# Designing a nanobody against PilZ

The target is the pilus assembly protein PilZ from Betaproteobacteria, possibly just one domain of it.

Target sequence: MSGNILKVGFSNKNELAKAYIKQFKNGGIFVLDNHTLELGDEVFLIISLPEGNEPLAISGKVFWVSPSSAVGYRAGIGVQFNADRAGQDARSRIEVMLGGLLQNNMLEYYTF

Starting nanobody, numbered sequentially rather than by an antibody scheme: EVQLVESGGGLVQAGGSLRLSCVASGITISEYSFAWYRQPPGNERDWVATIADSKTLYADSVKGRFTVSRDNAKNTLYLQMNSLEPEDTATYYCWDFQSNIWGQGTLVTVSS

Co-folded model of the target and the binder:
Amino acid sequence: MSGNILKVGFSNKNELAKAYIKQFKNGGIFVLDNHTLELGDEVFLIISLPEGNEPLAISGKVFWVSPSSAVGYRAGIGVQFNADRAGQDARSRIEVMLGGLLQNNMLEYYTF
Amino acid sequence: EVQLVESGGGLVQAGGSLRLSCVASGITISEYSFAWYRQPPGNERDWVATIADSKTLYADSVKGRFTVSRDNAKNTLYLQMNSLEPEDTATYYCWDFQSNIWGQGTLVTVSS
Repeated sequence: MSGNILKVGFSNKNELAKAYIKQFKNGGIFVLDNHTLELGDEVFLIISLPEGNEPLAISGKVFWVSPSSAVGYRAGIGVQFNADRAGQDARSRIEVMLGGLLQNNMLEYYTF
Repeated sequence: EVQLVESGGGLVQAGGSLRLSCVASGITISEYSFAWYRQPPGNERDWVATIADSKTLYADSVKGRFTVSRDNAKNTLYLQMNSLEPEDTATYYCWDFQSNIWGQGTLVTVSS
């Protein structure tokens, strides 16, 4: 019943920016080291944002997984937020919080 | 440098088929995960399909009609589109999640 709950926390905006996937239609988050999840799995994300004490609780689906032979980058999964109110609010809050960091080519991204 | 170049788009009547190609350079596609996206005229990009290792995931609107594959010898991804409908009209892009590189896109127009 509870096998697809993912908890992720970010201590600052740069760490959030490294994990945020703006290319996903509803926004998404890259979660490191998620060992048993596969493409298409439904997940429930509990995201602790920088500067906030109240985590985001949103539903999502695994839209990307690192290949088994990945070299030169950290393995993980990409979760797209669902197109419900919680997902839309999470996308908006994260994108506002990140602002210009979404376009900064100097950041090292986990997923790109 | 990593580059992705899409091709194979064109004008097709409803019910027809097209095969899109995405030629990659600067990376070995078997070591990466990729997605196809499309952008209908006047709309945002929509996810179409993801391929990671031997696993694939499709948007509900294309499942059963579209197939993603890859030819590692040609370093090329394919999107086989069958039973095309006017709502499939869009510019189609391939995307390399790890390097965050998009291709320039290839236009598919499906006429009724």

All structures and outcomes here are a model's predictions, plausible but untested by experiment.

## CDR1, CDR2 and the target's E38 and F63

The first mutant is E31M+K55R+W95L. In the starting nanobody, E31 hydrogen-bonds through its backbone to target Y73, K55 forms a salt bridge with target E38, and W95 rests against target Q23. The mutant ranks far lower. No reliable pose emerges, so contacts cannot identify the cause.

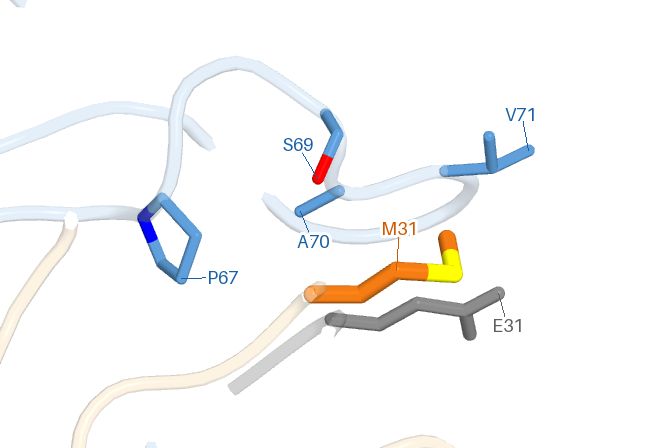
E31M near target P67, S69, A70 and V71, with the old side chain gray, the new one orange and target residues blue. These views use one predicted model apiece and draw its polar contacts as dashes; the text goes by what most predictions agree on, which may be fewer bonds.

E31G+A35Y+K55R revisits the Y73 and E38 contacts and replaces an alanine with no steady partner. It is predicted to be strongly beneficial and becomes the current lead. In a shifted pose, Y35 lies against target F63 and hydrogen-bonds to its backbone, R55 adds packing to the E38 salt bridge, and G31 grazes target P67. Tyrosine plausibly fills space that alanine cannot reach, though the edits share the credit.

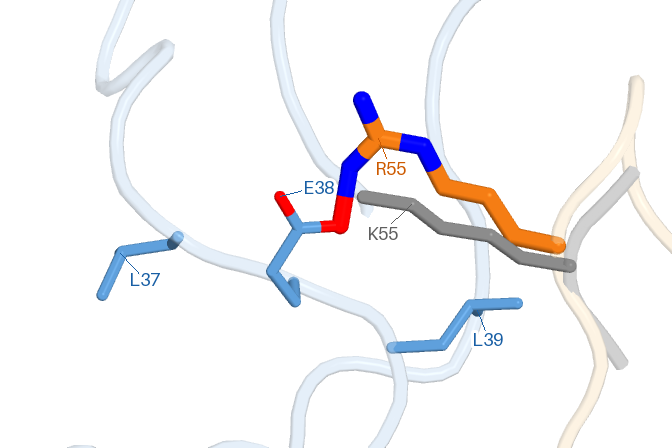
K55R beside target L37, E38 and L39.

Y35A+D53K+R55K undoes two of those edits and replaces D53, which hydrogen-bonds to target S68. The modelled interaction gets much weaker. The pose moves, A35 only brushes target W64, K53 has no stable partner, and K55 touches target E38 and L39 without a salt bridge. Losing several polar anchors together probably explains the drop.

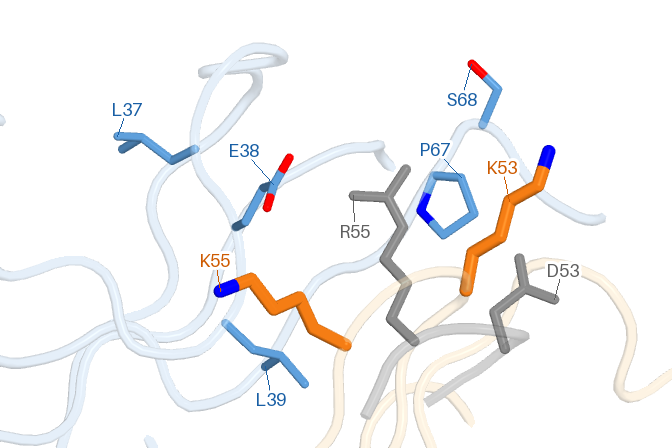
R55K and D53K with target L37, E38, L39, P67 and S68.

D53N+W95N alters the nanobody's contacts with target S68 and Q23. It ranks far below the current lead and cannot be placed reliably. Asparagine offers little of tryptophan's broad surface, but either edit could be responsible.

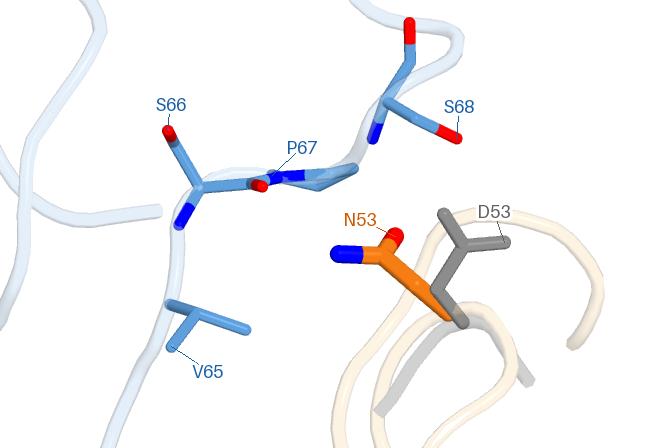
D53N, overlaid on the earlier design's pose, near target V65, S66, P67 and S68.

In Y32F+R55K+F97M, the outgoing Y32 touches target P67 and F112, R55 pairs with target E38, and F97 sits among target I21, Q23, F24, W64, T111 and F112. The combination is predicted to be deleterious. K55 keeps the salt bridge, but F32 trades F112 for Y73, and M97 retains only I21, F24 and W64. Reduced coverage of the target's C-terminus may contribute.

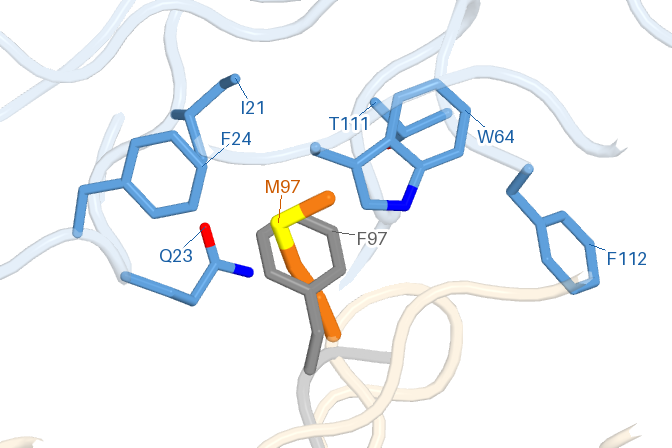
F97M among target I21, Q23, F24, W64, T111 and F112.

D53S+L57M+Q98R replaces the residues contacting target S68, L39 and G40, and F112, respectively. The mutant ranks much lower. S53 hardly reaches S68, M57 trades G40 for target F63, and R98 stays against F112. The missing S68 hydrogen bonds are a possible cause, as is nanobody F97 losing target Q23 and F112.

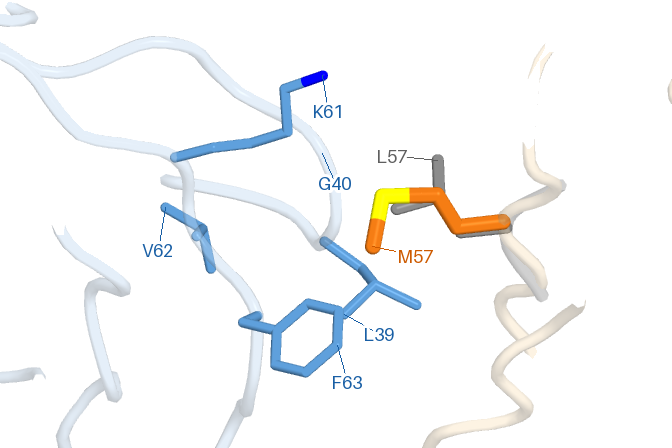
L57M beside target L39, G40, K61, V62 and F63.

Y35S+D53R+L57I edits the residues holding target F63, S68 and the L39–G40 turn. A large weakening is predicted. The pose shifts, and although I57 keeps leucine's contacts and adds F63, S35 loses steady contact and R53 merely skims target V65 and S66. Serine's hydroxyl is probably on too short a side chain to substitute for tyrosine's.

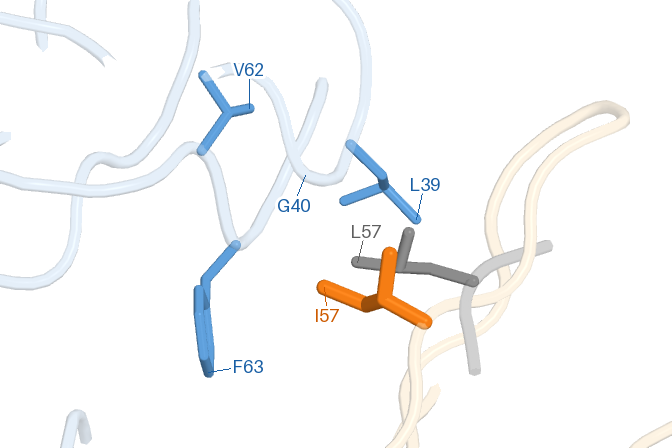
L57I beside target L39, G40, V62 and F63.

S33T+Y35W+R55L changes a serine lightly touching target W64 and V65, along with the partners of target F63 and E38. This is predicted to be strongly deleterious, and no dependable pose remains. Tryptophan lacks tyrosine's hydroxyl and leucine cannot form a salt bridge, but neither explanation can be checked.

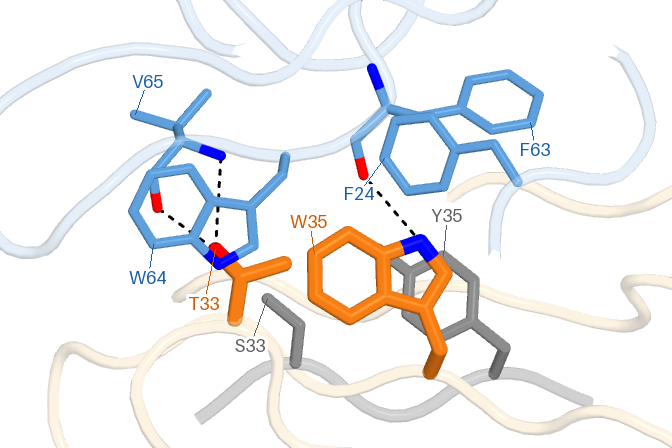
Y35W and S33T near target F24, F63, W64 and V65.

## CDR3, CDR1 and the surface around target W64

Next comes A52G+Q98P+N100D. Nanobody A52 lightly touches target L39 and V65, Q98 rests on target F112, and N100 meets target Q23. The modelled interaction gets stronger, making this the current lead. P98 touches both W64 and F112, and nanobody Y32 and S33 also settle against W64, while G52 and D100 make only glancing contacts. Proline may stiffen CDR3 while offering a nonpolar ring to the aromatics. Nanobody D53 loses its S68 hydrogen bonds, so these appear dispensable here.

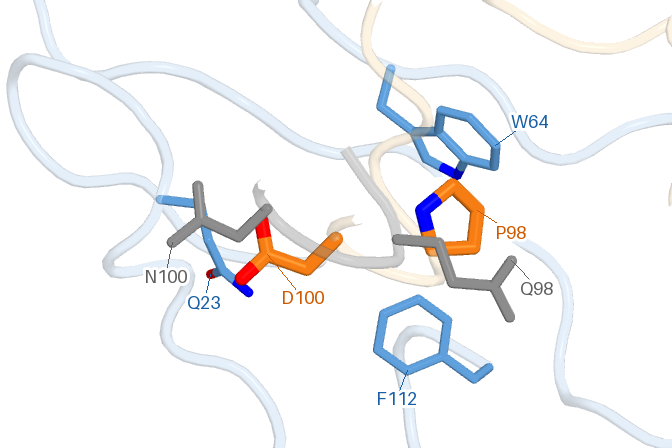
Q98P and N100D with target Q23, W64 and F112.

S33E+D100N replaces the serine against target W64 and the aspartate grazing target Q23. It ranks far lower, without a trustworthy pose. Since earlier designs accommodate N100, suspicion falls on S33E, which could force a larger, charged group against the indole.

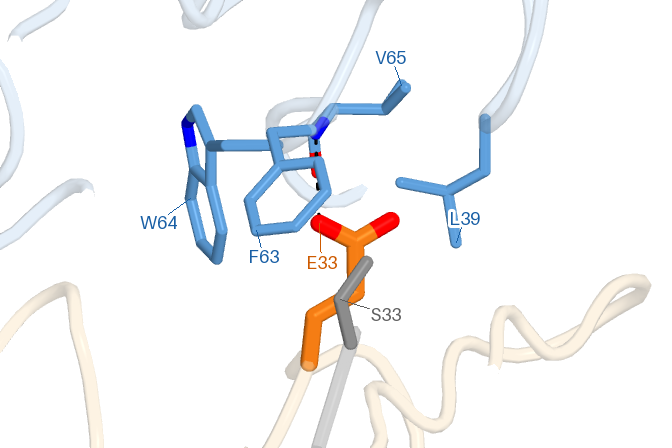
S33E near target L39, F63, W64 and V65.

G31R+Y35V+F97N changes the glycine near target P67, the tyrosine on target F63 and W64, and the phenylalanine among target I21, F24, W64 and T111. The predicted effect is severely deleterious. The model finds no convincing arrangement, perhaps because two aromatic side chains leave a largely hydrophobic interface together.

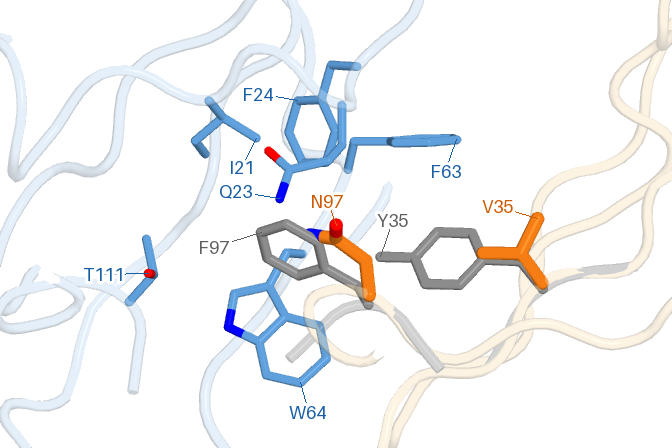
F97N and Y35V, overlaid on the earlier design's pose, with target I21, Q23, F24, F63, W64 and T111.

G31V+Y35L+P98I puts branched aliphatic residues at the contacts with target P67, F63 and W64, and W64 and F112, respectively. The modelled interaction weakens sharply. V31 and L35 touch the target only lightly, the hydrogen bond from position 35 disappears, and I98 trades F112 for target Y73. Hydrophobicity alone seems insufficient here.

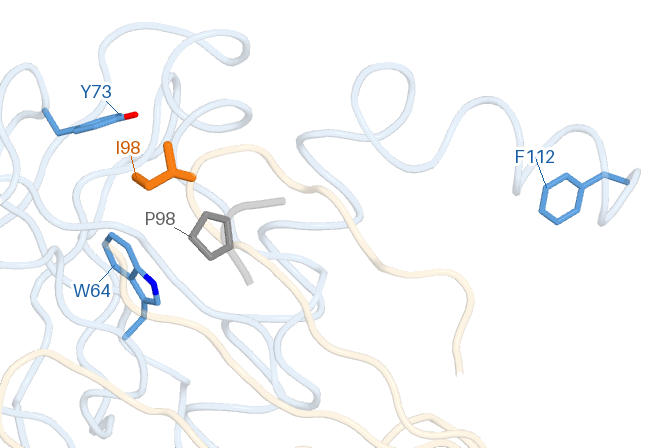
P98I with target W64, Y73 and F112.

S33G+S54D+S99D replaces three serines: S33 lies against target W64, S54 hydrogen-bonds to target E38, and S99 brushes target F112. The mutant falls far down the ranking. G33 scarcely reaches W64, which nanobody Y32 also loses, and D99 has no steady partner. D54 puts a negative charge beside E38, probably turning an attraction into a repulsion.

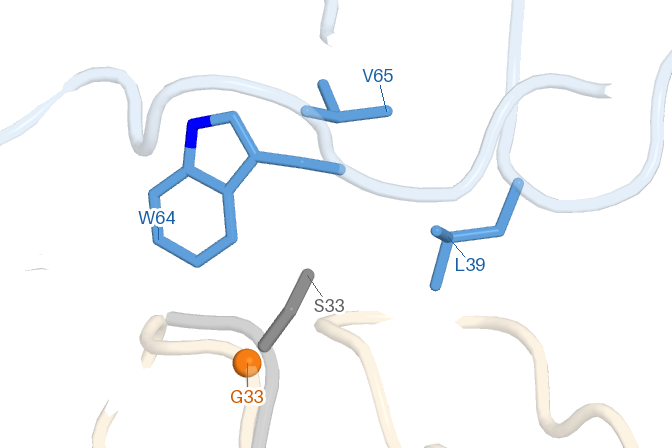
S33G near target L39, W64 and V65.

Y35A+P98Q restores two starting residues, replacing the tyrosine on target F63 and W64 and the proline on target W64 and F112. It is predicted to be highly deleterious. The pose shifts, A35 only skims W64, and Q98 moves to target S66 and Y73. This supports the idea that these rings, singly or together, seat the nanobody around W64.

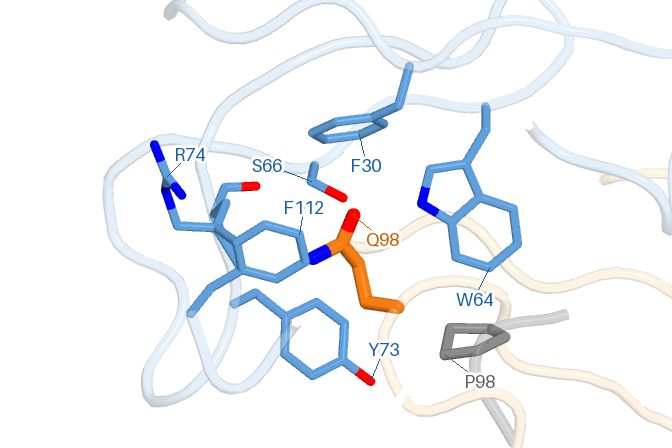
P98Q with target F30, W64, S66, Y73, R74 and F112.

## The loops facing target Q23 and P67

F34L+F97M pairs a position lacking steady target contact with the one among target I21, F24, W64 and T111. The mutant ranks higher and becomes the current lead. M97 keeps I21, F24 and W64 and adds packing and a backbone hydrogen bond to target Q23, while nanobody S33 regains a hydrogen bond to target V65's backbone. L34 still has no partner, so any effect is probably indirect. F97M also occurs in the weaker Y32F+R55K+F97M, so flexible methionine may suit this site only in some surroundings, or the accompanying edits may decide both outcomes.

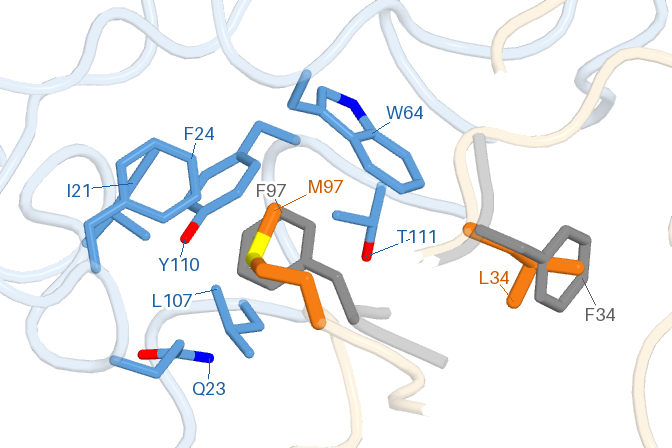
F97M and F34L with target I21, Q23, F24, W64, L107, Y110 and T111.

G31M+D100S changes residues in faint contact with target P67 and Q23. The modelled interaction becomes much weaker. Yet M31 now lies against P67 and S100 hydrogen-bonds to Q23. Nanobody M97 loses its own Q23 hydrogen bond, but the contacts do not fully explain so large a drop.

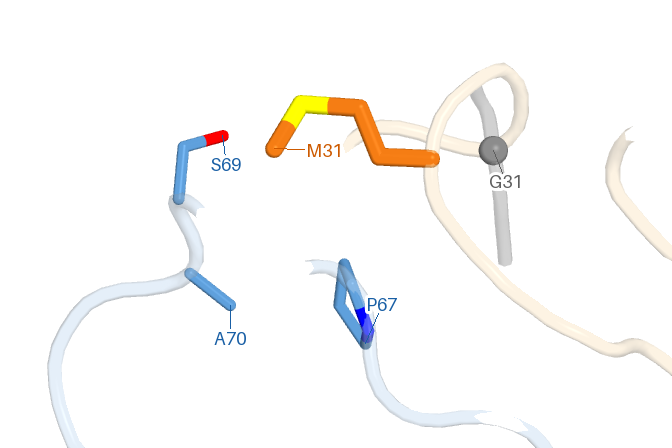
G31M near target P67, S69 and A70.

T28A+I29V+Y32R edits two residues without steady target contact and the tyrosine spanning target W64, P67 and F112. It is predicted to be neutral, and the current lead stays. A28 and V29 remain unengaged, while R32 keeps only W64. Its flat guanidinium group may suit the indole well enough to replace tyrosine.

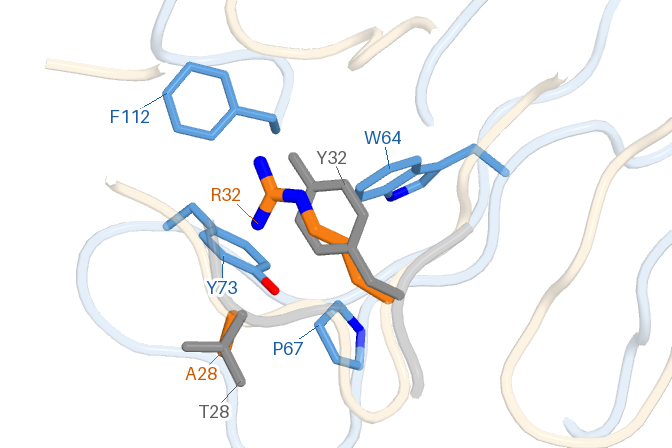
Y32R and T28A with target W64, P67, Y73 and F112.

## What the target wants

The best design carries E31G+F34L+A35Y+A52G+K55R+F97M+Q98P+N100D. It ranks far above the start, with a confidently predicted interface.

Final sequence: EVQLVESGGGLVQAGGSLRLSCVASGITISGYSLYWYRQPPGNERDWVATIGDSRTLYADSVKGRFTVSRDNAKNTLYLQMNSLEPEDTATYYCWDMPSDIWGQGTLVTVSS

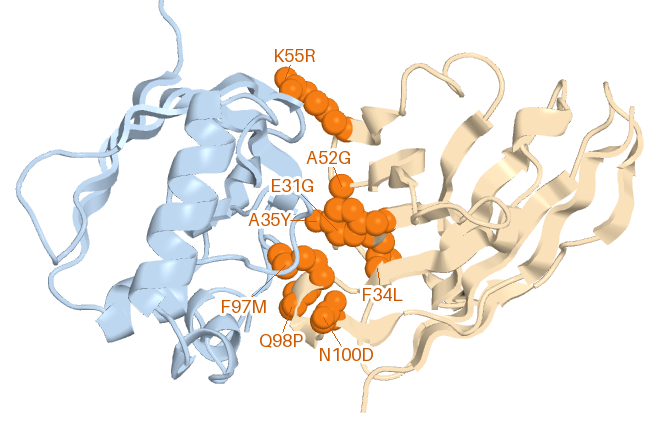
The final complex, with the target pale blue, the nanobody pale orange and side chains that differ from the start as orange spheres.

The predictions favor close coverage of target F63 and W64. Nanobody Y35 supplies both a ring against F63 and a hydrogen bond to its backbone, with W47 alongside. Around W64, they favor small, polar S33, compact P98, and tyrosine or possibly arginine at 32. Position 97 suits a large hydrophobic residue facing target I21 and F24, with methionine in the final context, while W95 covers target Q23 and F24.

At the acidic edge, they favor a neutral hydrogen-bonding residue at 54 for target E38 and arginine at 55, which finally lies along target E38 and L39 and forms a salt bridge with target D41. Nanobody T50 and L57 cover L39.

The predictions argue against replacing Y35, W95 or P98, putting an acid at 33 or 54, or enlarging G31. Every mutant replacing D53 also ranks lower, although its hydrogen bonds appear dispensable. Because edits always come in groups, these preferences are inferences, best supported for Y35.